# Mutating a nanobody against a DUF4351 domain-containing protein

The starting design is a 118-residue nanobody (VHH) modelled against a DUF4351 domain-containing protein from Iningainema tapete, whose sequence here may cover just one domain. All structures and binding effects below are computed, not measured.

Target sequence: MFQDIIEEGRKLEATIIVLRVATHRFGTFDSNLELRIRELTTAQLEDFNEALFVDFSYTADLAAWLEEHGN

Starting nanobody: EVQLQASGGGLVQPGGSLRLSCAASGITGTVLGMSWYRQAPGKQREVVATILSDGKPLYQDSVEGRFTISRDMAKNTVYLQMNSLKPEDTAVYFCNAFILDYEVEDYWGQGTQVTVSS

Backbone model:
Amino acid sequence: MFQDIIEEGRKLEATIIVLRVATHRFGTFDSNLELRIRELTTAQLEDFNEALFVDFSYTADLAAWLEEHGN
Amino acid sequence: EVQLQASGGGLVQPGGSLRLSCAASGITGTVLGMSWYRQAPGKQREVVATILSDGKPLYQDSVEGRFTISRDMAKNTVYLQMNSLKPEDTAVYFCNAFILDYEVEDYWGQGTQVTVSS
């Protein structure tokens, strides 16, 4: 029970941070993209965060990454 | 106010080494990541290496194995050790930090010139 809550809380915090970084870099983006980011697993979210720091230049890069590596 | 001070650039022969430093001051939030970027004349600025908040280093393919990013938590300083330098590494190098305080903001240091030439 508590460990499940802790893991879900860590994922939620990481998701919020990623969304804030992405919003800072690209401004508003498609709510469909936001929903897809929120659906990522913890492992996918870590990979997405890394791509945010080394790969993405445009919002289209986010969509392409999610299409290739997301669910 | 967050300030980043980059230094350590210079002129070096191919195969040589340099160590860049980026000293950070005025940080009141959480550092999400710190990066080195470079920009050669006529080219777009590109990320070279990033160190994430958990200490994980990330590298551009062309520098992996030759460059090492590291940090000294006590000094709030990030380093880029550049070995086996090539003329293609010639660029102005900039450090950047993404910091979460209330909002996410990024900050840039002044550039430091790296020139690799015979």

Numbering runs sequentially along each chain rather than following an antibody scheme, and mutations are always in the nanobody.

The nanobody sits across two helical stretches of the target. On one, CDR1's L32 rests on target I17, while CDR3's F98, V104 and D106 gather around target R20, V21, H24 and R25. On the other, CDR2's T50, L52 and L58 and framework V47 cover target E50, F53 and V54, and nanobody K56 forms a salt bridge with target E50.

## L100->F

L100 in CDR3 only grazes target I17 and R20. With phenylalanine there, predicted affinity is essentially unchanged, so leucine stays. The ring just brushes target R20, suggesting that the extra hydrophobic bulk finds little to bury itself against.

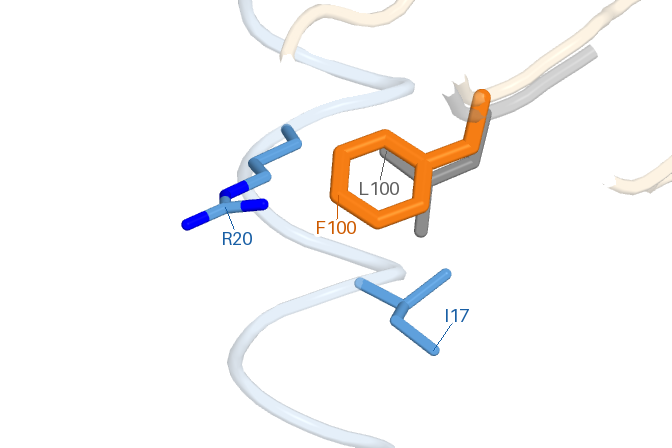
L100->F beside target I17 and R20, with the old side chain gray, the new one orange and target residues blue. In every panel, a dashed line is a polar contact in that particular model; the text follows the consensus of the predictions, so the two can differ.

## G33->I

G33 in CDR1 makes glancing contact with target F53. Isoleucine is predicted to weaken binding and is dropped. The variant has no reliable pose, but a branched side chain may be too much for the space, or the backbone may need glycine's flexibility.

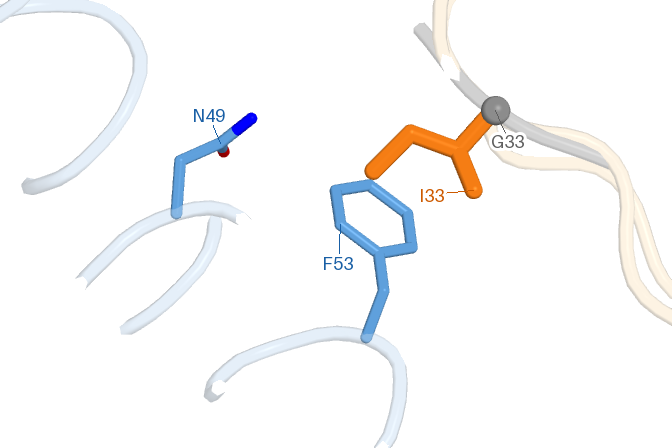
G33->I overlaid on the earlier design's pose, near target N49 and F53.

## F98->L

F98 in CDR3 packs against target V21, H24, R25 and F53. Leucine is predicted to strengthen binding greatly, making this the best design so far.

L98 keeps target V21, R25 and F53 but lets go of H24, and nanobody D106 gains a salt bridge with target R25. A plausible reading is that the ring crowds this spot, whereas leucine still covers the hydrophobic surface and leaves room for the charges to pair.

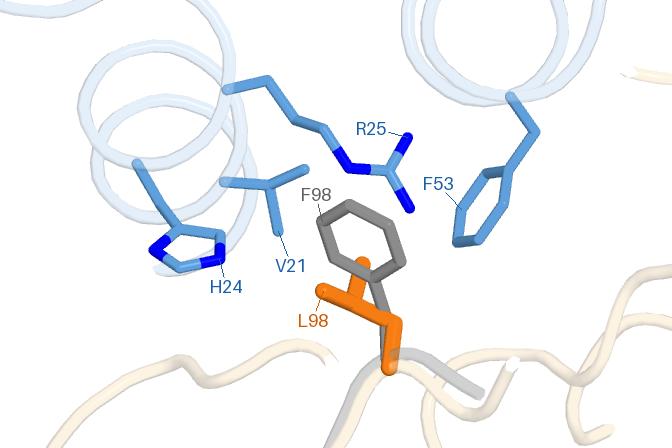
F98->L among target V21, H24, R25 and F53.

## L32->Y/S53->D/D54->N

L32 in CDR1 leans on target I17, while S53 and D54 in CDR2 have no steady partners. Together the mutations are expected to enhance affinity, and all three are carried forward.

Y32 spans target F2, I17, V21 and F53 and hydrogen bonds to target N49. Tyrosine suits such a site, offering a broad ring for hydrophobic neighbours and a hydroxyl for the polar one. D53 hydrogen bonds to the backbone of target M1 and F2, N54 lies against target Q3, and nanobody N96 picks up a hydrogen bond to target R25. Any of these could contribute, so no single mutation gets the credit.

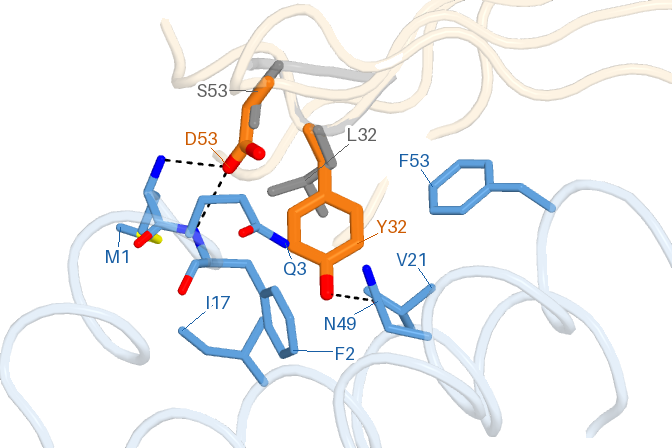
L32->Y and S53->D with target M1, F2, Q3, I17, V21, N49 and F53.

## D53->V/N54->D/L98->E

D53 bonds to the backbone of target M1 and F2, N54 contacts target Q3, and L98 sits on target V21 and F53. This set is predicted to destabilize the complex severely and is discarded.

No convincing pose emerges. Valine's side chain cannot hydrogen bond, and glutamate would put a charge against hydrophobic surface. Either could be costly, and their effects cannot be separated from the return to D54.

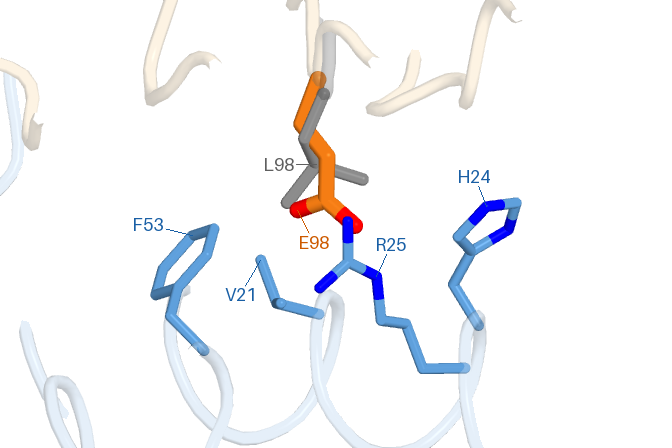
L98->E placed on the earlier design's pose, with target V21, H24, R25 and F53.

## Y32->E/N54->S/V104->S

Y32 covers the hydrophobic patch around target I17 and bonds to target N49, and N54 touches target Q3. V104 in CDR3 packs on target R20, V21 and H24, with a backbone hydrogen bond to H24. Predicted affinity falls sharply, so the set is not kept.

The binding mode becomes uncertain. Replacing both a ring and a valine with smaller polar groups probably strips away too much nonpolar packing.

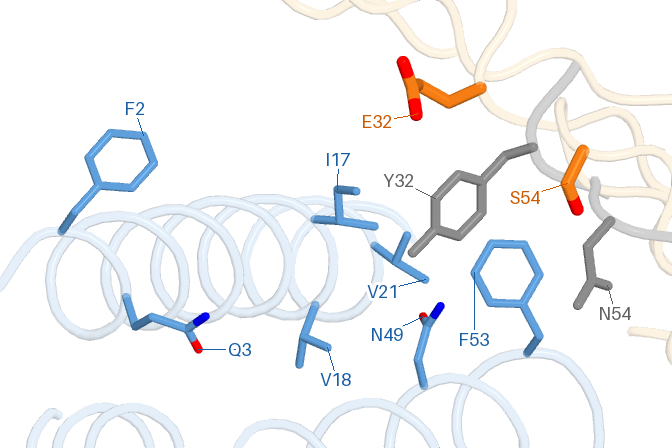
Y32->E and N54->S with target F2, Q3, I17, V18, V21, N49 and F53.

## Y59->K/V104->P

Y59 in CDR2 hardly reaches target V54, while V104 lies on target R20, V21 and H24. The pair is expected to help and becomes the best design so far.

K59 is as peripheral as the tyrosine, and P104 retains valine's packing and the backbone hydrogen bond to target H24. Nanobody D53 actually loses its bond to target F2, and L98 its contact with target V21. The contacts therefore don't explain the gain. Proline may stiffen CDR3 in a useful shape, but it is not tested alone.

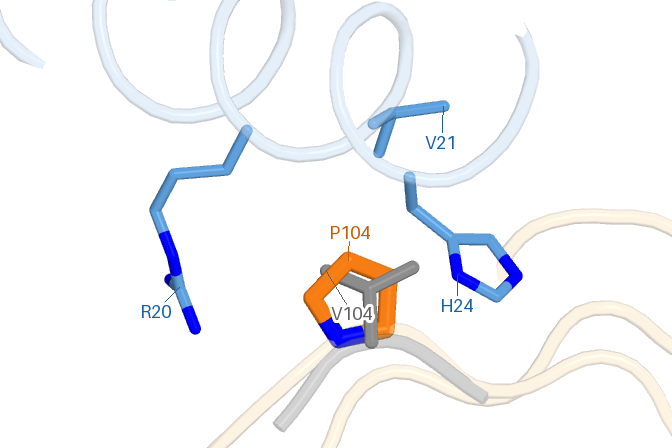
V104->P against target R20, V21 and H24.

## L100->Y/D101->R/D106->I

In CDR3, L100 now rests on target M1 and D101 skims target R20. D106 makes backbone and side-chain hydrogen bonds to target H24 and the salt bridge to target R25. The combination is expected to hurt badly and is set aside.

The complex cannot be modelled with confidence. Isoleucine cannot pair with target R25, and R101 would bring positive charge near target R20, both reasonable suspects.

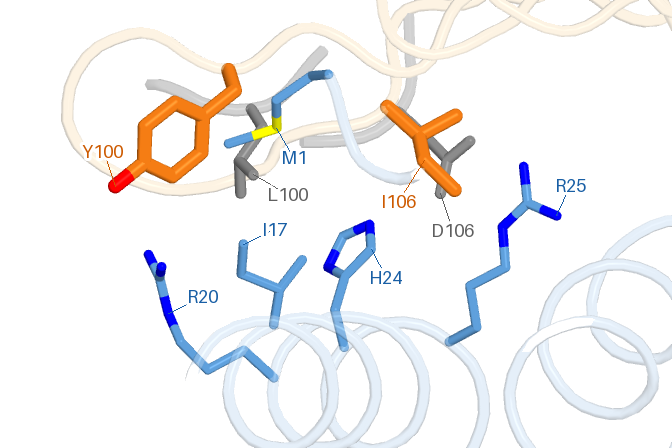
D106->I and L100->Y superimposed on the earlier pose, with target M1, I17, R20, H24 and R25.

## Y32->V/L98->V

Y32 contacts target F2, I17, V21, N49 and F53, and L98 also packs on that F53. Two valines are predicted to weaken binding greatly, and neither is retained.

There is no dependable pose to inspect. Valine is hydrophobic but short and has no hydroxyl, so reach and shape likely matter here as well as hydrophobicity.

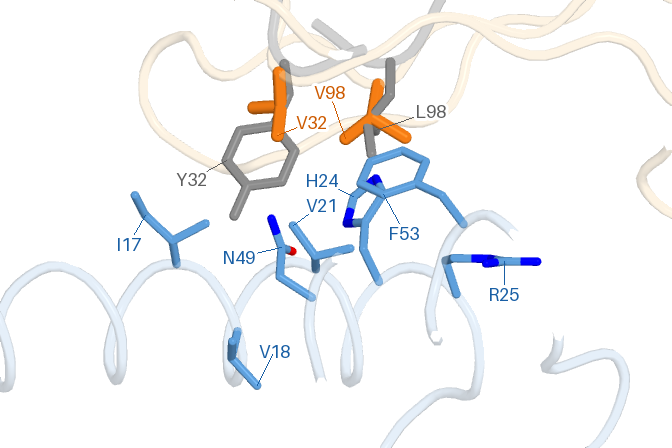
Y32->V and L98->V with target I17, V18, V21, H24, R25, N49 and F53.

## Y32->S/P104->N

Y32 fills the patch beside target N49, and P104 sits against target R20, V21 and H24. Predicted affinity drops steeply, leaving the best design so far unchanged.

The placement is unresolved. Serine has a hydroxyl but lacks tyrosine's length and ring, while asparagine gives up proline's rigidity and nonpolar surface. The loss may come from either or both.

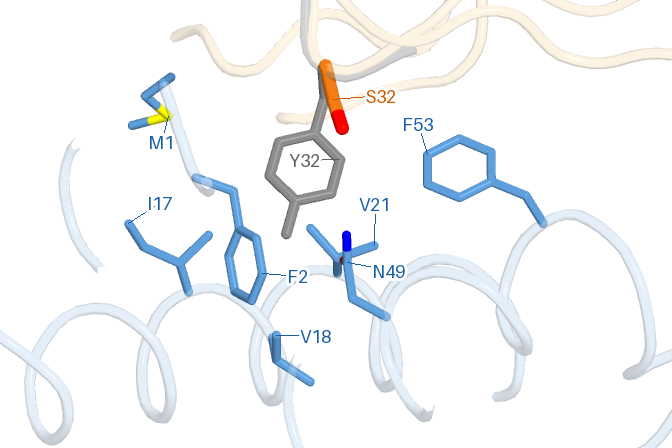
Y32->S mapped onto the earlier pose, with target M1, F2, I17, V18, V21, N49 and F53.

## K56->R

K56 in CDR2 forms a salt bridge with target E50. Arginine is expected to reduce affinity substantially, so lysine stays.

R56 keeps the salt bridge and even packs against target E50, so the contacts offer no explanation. A swap that preserves charge is not automatically harmless.

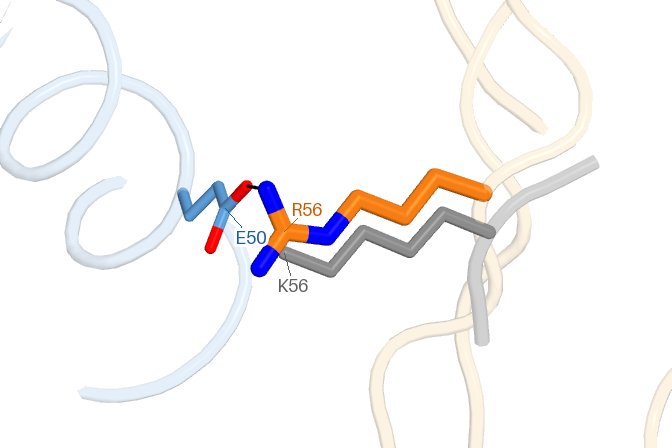
K56->R next to target E50.

## Y32->N/D53->N/D106->K

Y32 lies across the hydrophobic patch, D53 packs on target M1 and bonds to its backbone, and D106 engages target H24 and R25. These mutations are predicted to destabilize the complex heavily and are not adopted.

No trustworthy arrangement is found. Lysine would face target R25 with a like charge, and the ring at 32 and the charge at 53 vanish too, so the cause is ambiguous.

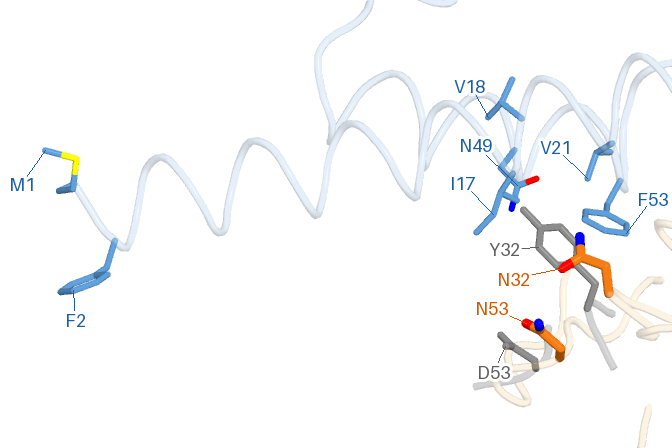
Y32->N and D53->N with target M1, F2, I17, V18, V21, N49 and F53.

## L52->V/L100->T/D106->Y

L52 in CDR2 packs on target F53, L100 on target M1, and D106 bonds to target H24 and R25. A large fall in predicted affinity keeps this set from going forward.

The pose is again in doubt. Shortening both leucines may loosen the packing, while tyrosine removes the negative charge opposite target R25.

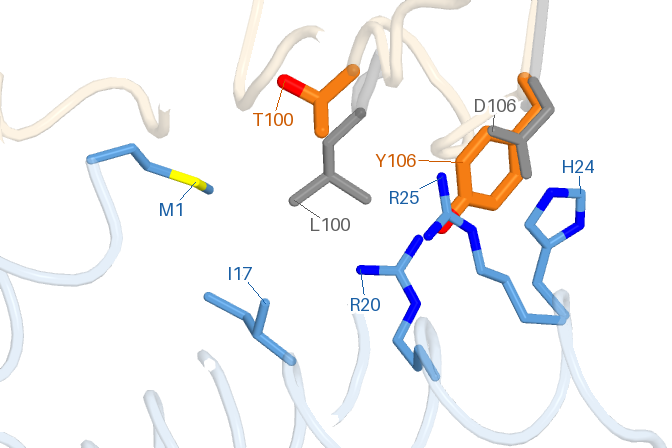
D106->Y and L100->T overlaid on the earlier pose, with target M1, I17, R20, H24 and R25.

## D106->H

Here only D106, the partner of target H24 and R25, changes. Histidine is expected to hurt considerably, and aspartate is retained.

Although no clear pose results, this mutation isolates the position. Histidine can hydrogen bond but is bulkier and not negatively charged, which suggests that polarity alone is not enough.

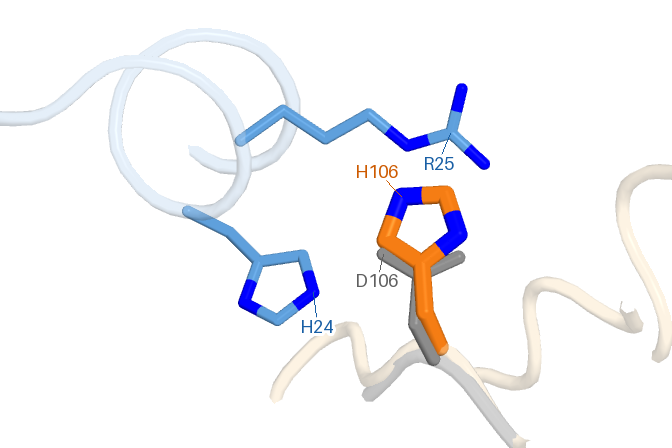
D106->H placed on the earlier pose, beside target H24 and R25.

## D106->L

Leucine takes the place of the same aspartate facing target H24 and R25. It is predicted to weaken binding drastically and is also dropped.

The modelling gives no firm placement. Leucine branches much like aspartate but can form neither a side-chain hydrogen bond nor a salt bridge, pointing to the carboxylate itself as important.

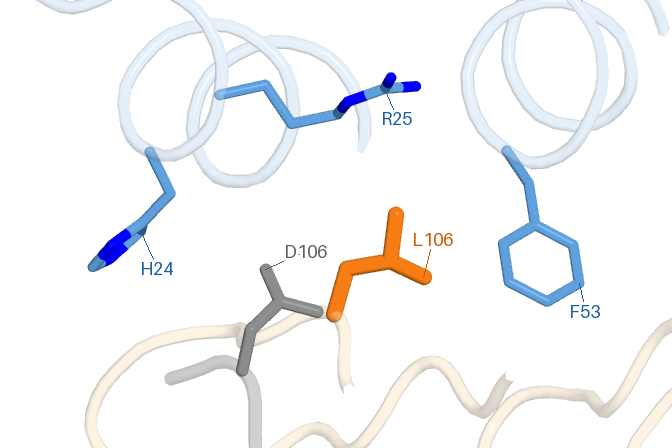
D106->L with target H24, R25 and F53.

## D53->L/L98->I/D106->E

D53 holds target M1, L98 touches target F53, and D106 pairs with target H24 and R25. Predicted affinity falls a long way, and none of the three is kept.

The docking is uncertain. Glutamate preserves the charge but may be too long. Still, the lost side-chain hydrogen bond at 53 or the altered branching at 98 could equally be responsible.

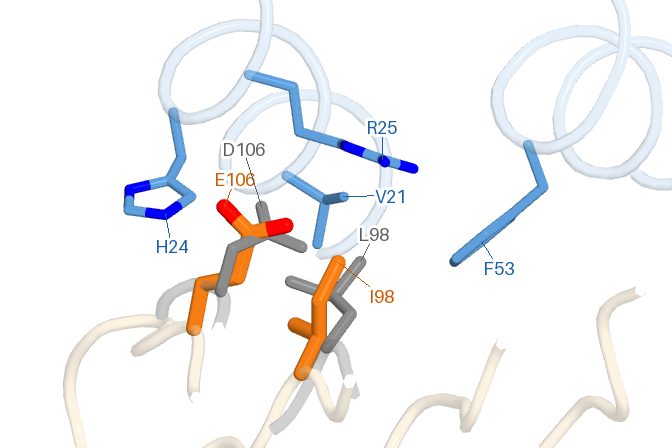
L98->I and D106->E with target V21, H24, R25 and F53.

## T30->V/S35->Y/E105->T

In CDR1, T30 rests on target M1 and S35 grazes target F53, while CDR3's E105 lightly touches target H24. The trio is expected to reduce affinity greatly and is rejected.

V30 and T105 keep similar contacts, and Y35 now packs on target F53. Elsewhere, nanobody V47 leaves target V54, N96 loses its bond to target R25, and D106 loses its backbone bond to target H24. The larger tyrosine may push the partners out of register, though no design tests it separately.

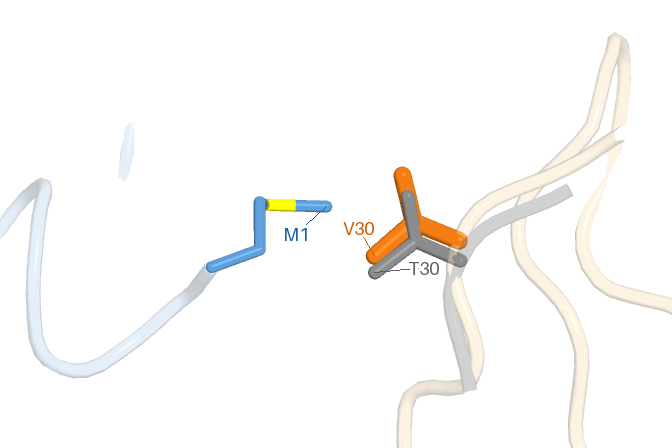
T30->V beside target M1.

## What this target wants from a binder

The best design overall carries L32->Y/S53->D/D54->N/Y59->K/F98->L/V104->P. It is predicted to bind far more strongly than the start, with moderate confidence in the modelled interface.

Final nanobody: EVQLQASGGGLVQPGGSLRLSCAASGITGTVYGMSWYRQAPGKQREVVATILDNGKPLKQDSVEGRFTISRDMAKNTVYLQMNSLKPEDTAVYFCNALILDYEPEDYWGQGTQVTVSS

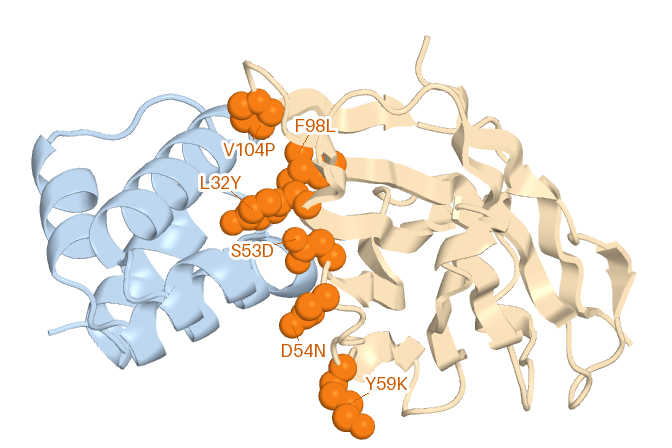
The whole final complex, with the target pale blue, the nanobody pale orange and side chains that differ from the start as orange spheres.

The predictions favor well-fitted hydrophobic cover around target F53: leucine rather than phenylalanine at nanobody 98, T50 and L52 alongside, and tyrosine at 32 reaching target F2, I17, V21 and N49. Nanobody V47, L58 and Q60 cover target V54. Compact, nonpolar P104 suits target R20, V21 and H24, although the evidence for both Y32 and P104 comes from combined mutations.

Among polar contacts, the clearest predicted preference is aspartate at nanobody 106, facing target H24 and R25, followed by lysine at 56 opposite target E50. The final model also has nanobody D53 and N54 at the target's N-terminus, N96 bonded to target R25, Y102 and E103 to target R20, and Q44 to target Y58.

The predictions argue against replacing D106, putting arginine at 56 or isoleucine at 33, and, less directly, shrinking Y32 or making 98 or 104 polar. Extra contacts alone do not guarantee better predicted binding.